The target was an esterase from Actinomycetes, possibly a single domain of the enzyme. Its binding site consisted of an exposed strand flanked by loops and largely hydrophobic helices.

Target sequence: MTFLLDEVVPLVTERFAISDDPDRWGICGGSSGGNGAFTAAWHRPDRLRRVVAYLSSFAQMPGGNPYPALLPTVPRKPLRVLLQAGHRDLNWNEPESNWLAENLRTAAALAETGHDIRLVLGDGGHSANHGGVLLPDALRWVWRDGDRPGAGGAA

Starting minibinder, 65 residues: SFFDDDDDEEANLLIELNNDNSDDDDREFRFIVFKPDGNTFLVTVRISDDDDLLEVDVRLLRRRR

Predicted starting complex, target first:
């Protein structure tokens, strides 16, 4: 985590005038990158507030998916999270290491704790063709102005 | 344009992590920069195997229309 933010990101910010408002920073990924993206924003809401995580491997996290138990124990964080799950993802019909179930459990925990969550459930399995964050709907959602300053301005 | 103050010229940043469970892929970091003029850039940072630890590539993905 610190390598990415402290050593890699500066190469980008030195080339572009990037906002320092964490609400204008997002992170996304699929599979291990999906739970990685959520985990990064979870630990650094001072830097990253918009998350797109698809076909995420929460079920593969060491010791199991921590988030369903963790989320109710801490105050809500200022995150906007899109979770995309595949109906037939790995072990979708098994009692253990169930990728579908753990994505659903994570989404439920986010909803129950008042986070800004969108769950998208697709029919596919674990495939790179579920295609990442560049889908138009994901991009439109990640930058929606619902939580931006001034969104509730007078009519 | 260049008539604006700094805040009006600032971009949004999207960090794209690798989409792999267990691969030996290049250690590659991808960033999508959404400029206020509507242009969108892909910035790719790779960890080199050589003495150059980090290599940067910038590509225009979408031009504002």
């Amino acid at each position: 985590m610190t390598f990415l933010l402290d050593e890699v990101v500066p190469l980008v910010t030195e080339r572009f005038a990037i906002s320092d408002d964490p609400d204008r920073w997002g992170i996304c990924g699929g599979s291990s990158g999906g739970n990685g993206a959520f985990t990064a924003a979870w630990h650094r809401p001072d830097r990253l507030r918009r998350v797109v995580a698809y076909l995420s491997s929460f079920a593969q996290m060491p010791g199991g998916n921590p988030y369903p138990a963790l989320l109710p124990t801490v105050p809500r964080k200022p995150l906007r999270v899109l979770l995309q799950a595949g109906h037939r993802d790995l072990n979708w019909n098994e009692p253990e290491s169930n990728w579908l179930a753990e994505n659903l459990r994570t989404a439920a925990a986010l909803a129950e704790t008042g986070h800004d969550i969108r769950l998208v459930l697709g029919d596919g399995g674990h495939s790179a063709n579920h295609g990442g964050v560049l889908l138009p709907d994901a991009l439109r959602w990640v930058w929606r102005d619902g939580d931006r300053p001034g969104a509730g301005g007078a009519a | 344009s260049f008539f604006d103050d700094d805040d009006d010229e600032e971009a949004n940043l999207l960090i794209e992590l690798n989409n792999d469970n267990s691969d030996d892929d290049d250690r590659e970091f991808r960033f999508i920069v959404f400029k206020p003029d509507g242009n969108t850039f892909l910035v790719t940072v790779r960890i080199s195997d050589d003495d150059d630890l980090l290599e940067v590539d910038v590509r225009l993905l979408r031009r504002r229309r």

The binder's first strand, including L13 and I15, paired with the target backbone from R24 to C28. Its other strands laid hydrophobic side chains against the target segment from F3 to F16. All structures and binding outcomes described here were computed, not measured.

## Round 1

The binder's first strand received three edits: L to A at position 13, L to Y at position 14 and I to S at position 15. Predicted affinity fell sharply, and the starting design remained the current lead. The variant could not be placed reliably. Binder L13 had rested against target I18 and W25, and binder I15 against target I27 and L48, so shrinking both probably stripped hydrophobic support from the paired strands.

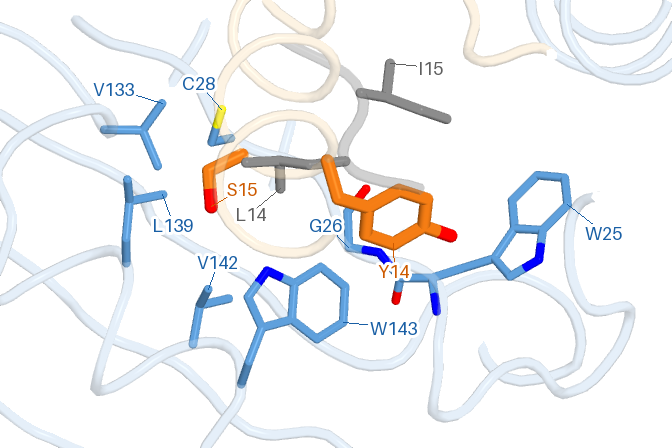
L to Y at position 14 and I to S at position 15, overlaid on the earlier pose near target W25, C28 and W143, with old side chains gray, new ones orange and target residues blue. Here and below, any dashes link polar atoms that lie close in one sampled model; a bond that most other predictions lack is treated as absent in the text.

## Round 2

The edits were L to M at position 14, E to M at position 16 and V to I at position 56. The modelled interaction was about as strong as before, and none was kept. Binder M14 extended to target L139 and W143, but binder I56 lost contact with target L11, perhaps offsetting that gain.

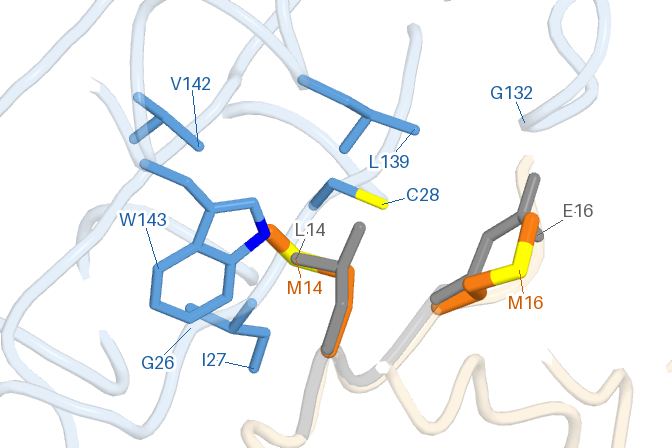
L to M at position 14 and E to M at position 16, near target C28, L139 and W143.

## Round 3

Next came L to G at position 13, F to M at position 29 and F to Y at position 31. Predicted affinity decreased greatly, and no reliable pose emerged. Glycine removed the side chain that had met target I18 and W25, while tyrosine added a hydroxyl where binder F31 had faced nonpolar target L4, V8, V9 and V12. Either could have been costly.

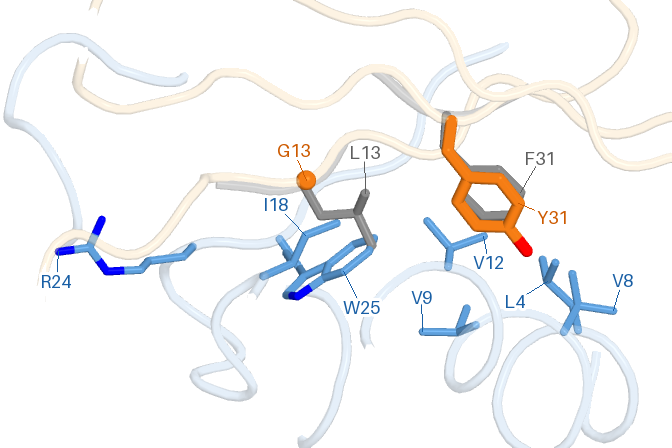
L to G at position 13 and F to Y at position 31, near target V8, V12, I18 and W25.

## Round 4

This round combined L to Y at position 13, I to L at position 15 and F to W at position 34. The modelled interaction got weaker. Binder Y13 formed a hydrogen bond to the backbone of target S19, but the binder shifted and its A11 lost backbone bonds to target A17 and S19. The larger ring may have displaced that loop.

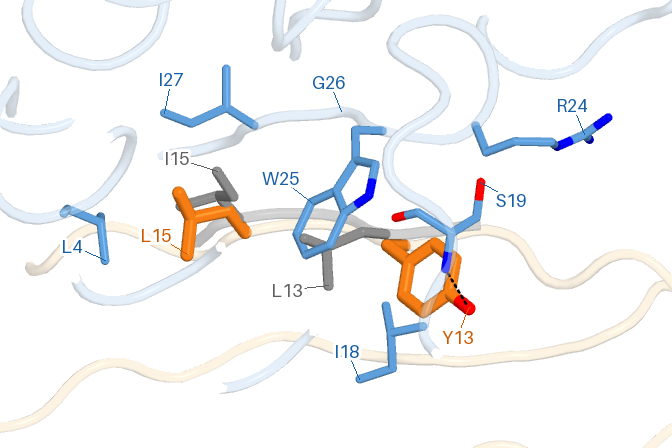
L to Y at position 13 and I to L at position 15, near target L4, S19, W25 and I27.

## Round 5

With L to M at position 14, E to R at position 16 and I to F at position 47, predicted affinity increased, and the variant became the current lead. Binder I47 had touched only target F3, whereas phenylalanine also reached V8 and L11 on that helix. Binder M14 added target W143, and binder R16 stayed against target C28. Broader hydrophobic coverage plausibly helped, although no edit was tested alone.

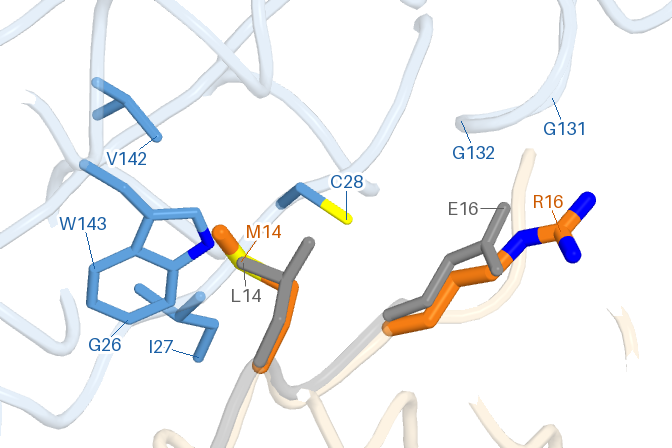
L to M at position 14 and E to R at position 16, near target C28, G132 and W143.

## Round 6

The edits E to D at position 9, F to V at position 31 and L to A at position 53 left predicted affinity about level and were not retained. Binder V31 reached only target V12, and binder A53 fell short of target L11. New contacts elsewhere, including binder I15 with target V9, may have compensated.

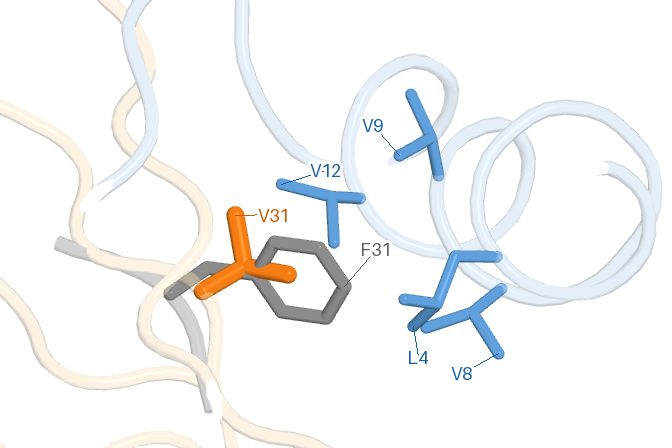
F to V at position 31, near target L4, V8, V9 and V12.

## Round 7

The binder received I to E at position 32, D to R at position 51 and D to E at position 57. The modelled interaction got stronger, making this the current lead. Binder D51 had only grazed target F3, while arginine settled against it, as suits a long cationic side chain beside an aromatic ring. Neither glutamate made lasting target contact, but indirect contributions could not be excluded.

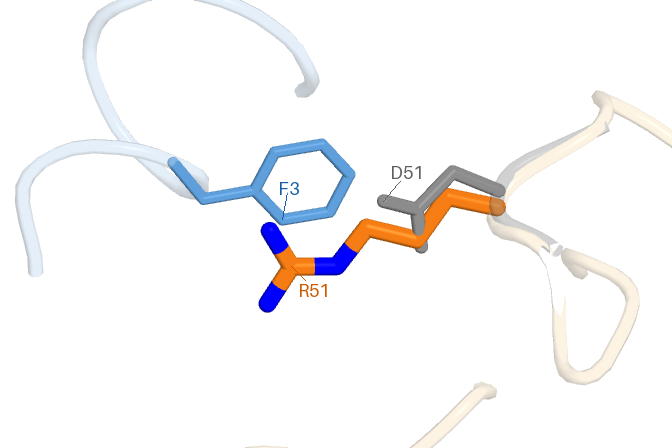
D to R at position 51, beside target F3.

## Round 8

Here the binder edits were F to E at position 3, L to A at position 17 and F to Y at position 29. Predicted affinity barely moved, so the current lead stood. Binder A17 preserved the backbone bond to target C28, and binder Y29 still covered target F3, L4 and V8. Binder position 3 stayed off the interface.

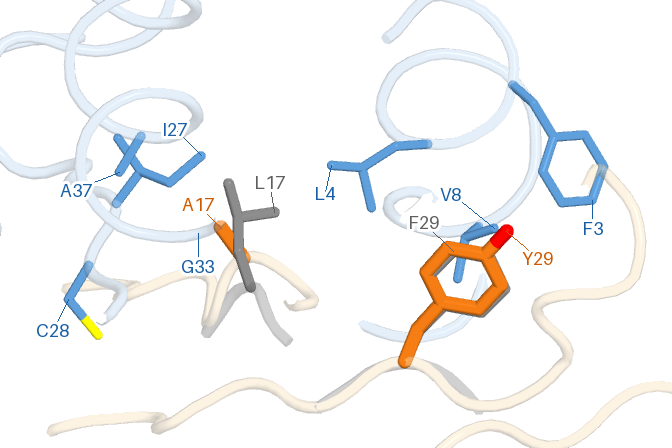
L to A at position 17 and F to Y at position 29, near target F3, V8, I27 and A37.

## Round 9

Three loop edits followed: D to S at position 6, S to D at position 22 and D to G at position 25. The modelled interaction was essentially unchanged, and they were dropped. None of these positions consistently touched the target before or after.

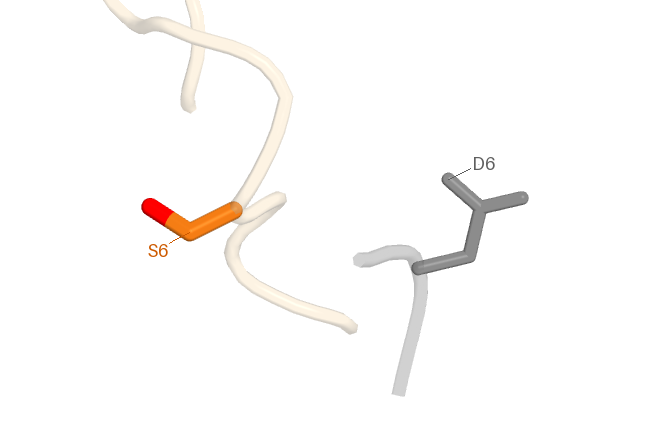
D to S at position 6, with the old binder overlaid on the new pose and no target residue close enough to draw.

## Round 10

This variant joined L to A at position 17, F to Y at position 29 and V to I at position 56. Predicted affinity held steady, and the current lead stayed. Binder A17 and Y29 behaved as in round 8, while isoleucine preserved valine's contact with target R15.

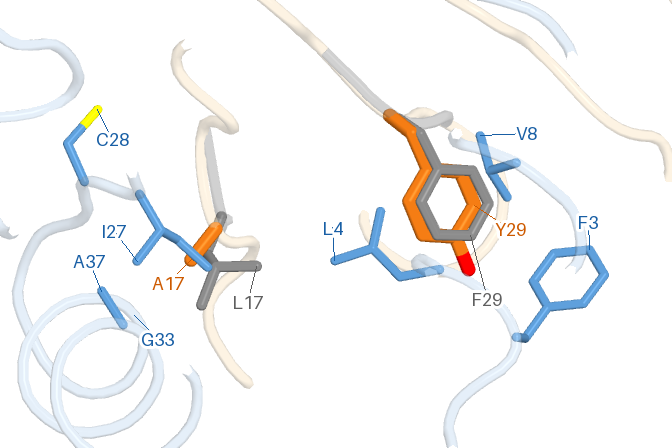
L to A at position 17 and F to Y at position 29, near target L4, V8, C28 and G33.

## Round 11

After D to N at position 6, A to V at position 11 and F to Y at position 29, predicted affinity decreased. Binder V11 touched target I18 but lacked alanine's backbone bonds to target A17 and S19. Since binder Y29 had been tolerated and position 6 lay off the interface, the branched valine was the likeliest cause.

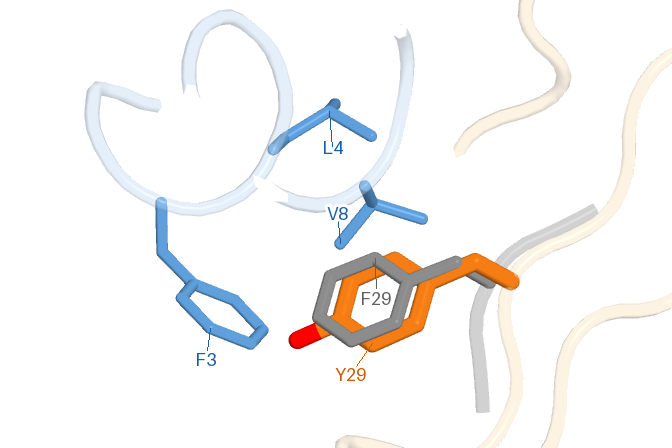
F to Y at position 29, near target F3, L4 and V8.

## Round 12

The edits were E to D at position 10, R to F at position 16 and F to L at position 29. Together they weakened the modelled interaction. Binder F16 could not reproduce arginine's hydrogen bond to the backbone of target G132, and binder L29 kept target V8 but lost F3 and L4. Either loss may have mattered.

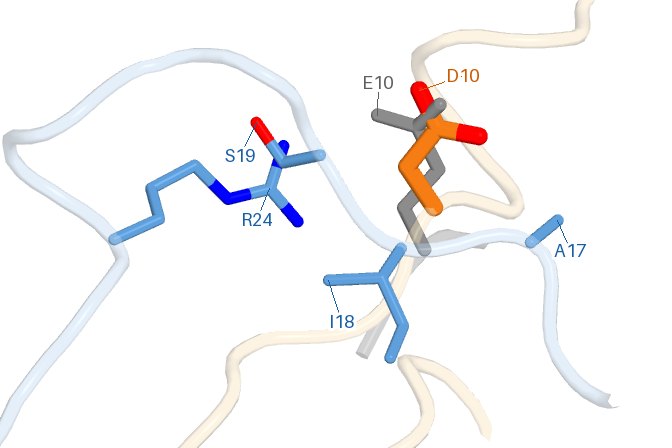
E to D at position 10, near target I18, S19 and R24.

## Round 13

Combining E to D at position 10, M to R at position 14 and F to Y at position 47 made the modelled interaction far weaker. The binder moved, and all three positions disengaged. Binder M14 had lain against the target's strand, L134 and W143, a nonpolar setting probably ill suited to a charge.

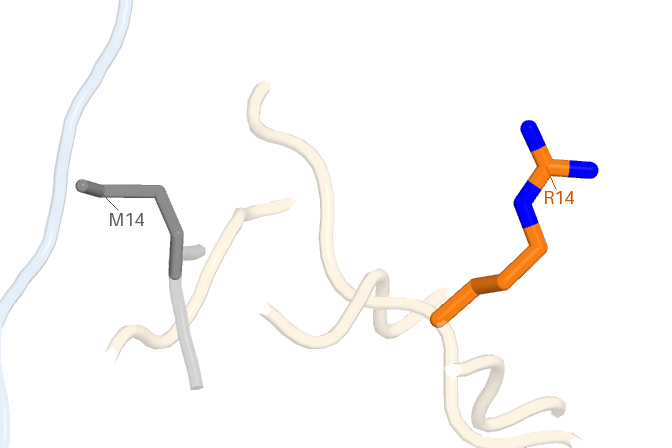
M to R at position 14, with the old binder overlaid on the new pose and no target residue within drawing range.

## Round 14

The next variant carried L to Y at position 13, N to D at position 21 and R to K at position 51. Predicted affinity dropped steeply, despite a new salt bridge from binder K51 to target E7. As in round 4, binder A11 lost its backbone bonds to target A17 and S19, again suggesting that tyrosine disturbed the neighbouring loop.

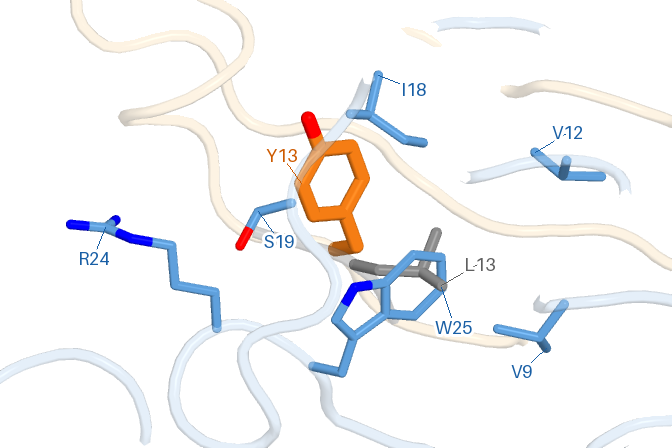
L to Y at position 13, near target I18, S19 and W25.

## Round 15

With E to D at position 10, N to G at position 19 and F to Y at position 31, predicted affinity decreased greatly. No dependable pose was found. Binder N19 had bonded to the backbone of target G30, but that bond had vanished harmlessly in rounds 8 to 10. Glycine's flexibility or the tyrosine hydroxyl seemed likelier explanations.

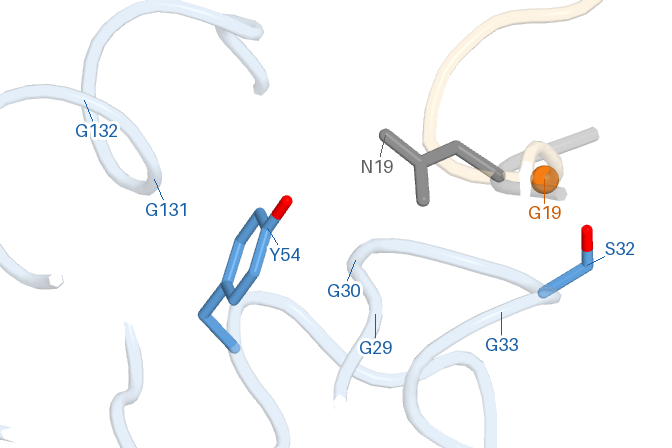
N to G at position 19, near target G30, S32 and Y54.

## Round 16

This round introduced F to W at position 29, E to Q at position 32 and V to K at position 43. The modelled interaction became much weaker. The edited positions kept the same target partners, so contacts explained little. Tryptophan's bulk, or lysine's charge beside target F16, may have been unfavorable.

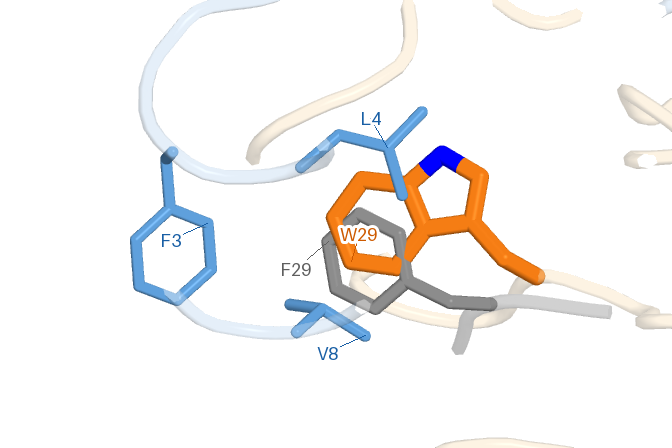
F to W at position 29, near target F3, L4 and V8.

## Round 17

The edits F to L at position 29, E to D at position 32 and R to H at position 51 decreased predicted affinity. Binder L29 and H51 both lost target F3, and the leucine also lost target L4. Uncovering this end of the helix probably contributed.

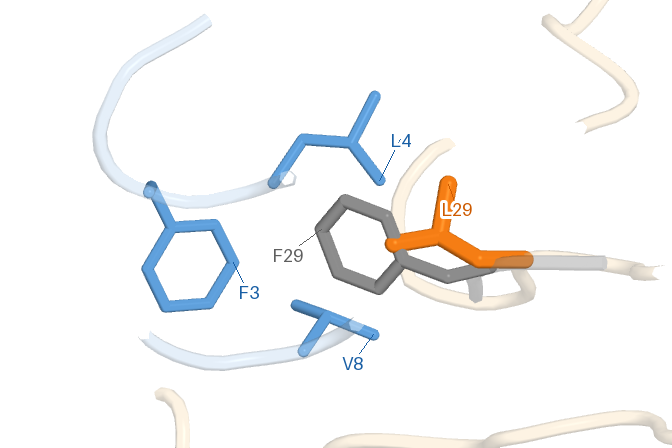
F to L at position 29, near target F3, L4 and V8.

## Round 18

The binder took E to K at position 10, L to M at position 17 and F to M at position 34. Predicted affinity stayed much the same, and the edits were set aside. Binder K10 and M17 preserved their backbone bonds to target R24 and C28, respectively. Binder M34 lost target L139 but still met W143.

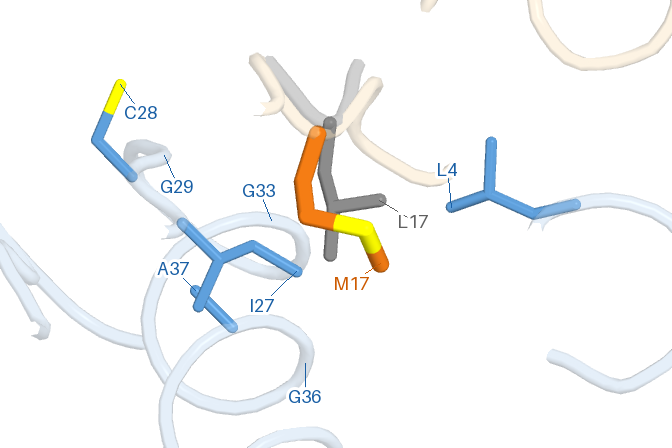
L to M at position 17, near target I27, G33, G36 and A37.

## Round 19

The edits were N to L at position 21, V to P at position 33 and F to E at position 34. The modelled interaction weakened greatly. The binder shifted, its P33 lost target F16, and its E34 left target L139 and W143, merely brushing R140. Proline probably disrupted the binder's second strand, while glutamate was a poor chemical match for that hydrophobic patch.

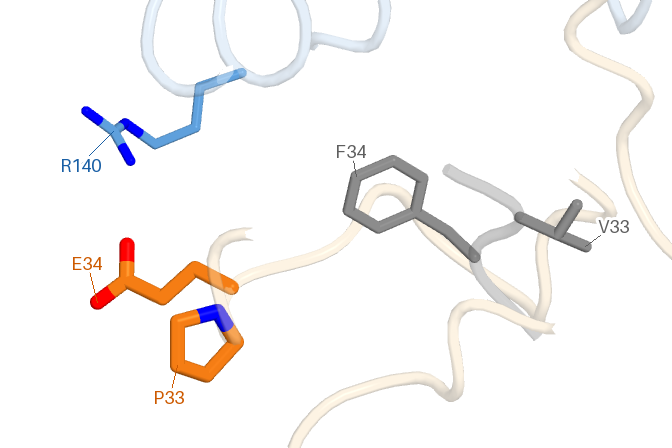
V to P at position 33 and F to E at position 34, near target R140, with the old binder overlaid on the new pose.

## The resulting design

The best design overall came from round 7. It carried M14, R16 and F47 from round 5 together with E32, R51 and E57, and had a confidently modelled interface and higher predicted affinity than the start.

Final sequence: SFFDDDDDEEANLMIRLNNDNSDDDDREFRFEVFKPDGNTFLVTVRFSDDRDLLEVEVRLLRRRR

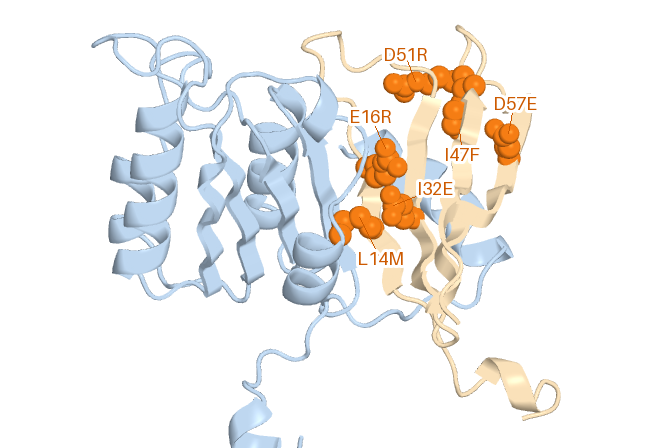
The final complex, with the target pale blue, the binder pale orange and side chains that differ from the start as orange spheres.

The predictions favored a binder that paired its backbone with target R24, G26 and C28, while binder A11 secured target A17 and S19. Hydrophobic side chains supported this pairing: leucine at binder position 13, methionine or leucine at 14 and isoleucine at 15. Binder R16 added a hydrogen bond, and position 17 tolerated alanine or methionine.

Against the target's first helix, the predictions favored phenylalanine or tyrosine at binder position 29, phenylalanine or valine at 31, phenylalanine at 47 and arginine at 51. Nonpolar residues at binder positions 33, 34 and 43 covered target F16 and W143.

Because edits came in groups, the warnings remained inferences. The predictions argued against replacing binder L13, placing charges at 14, 34 or 43, and using valine at 11, leucine or tryptophan at 29, tyrosine at 31 or proline at 33.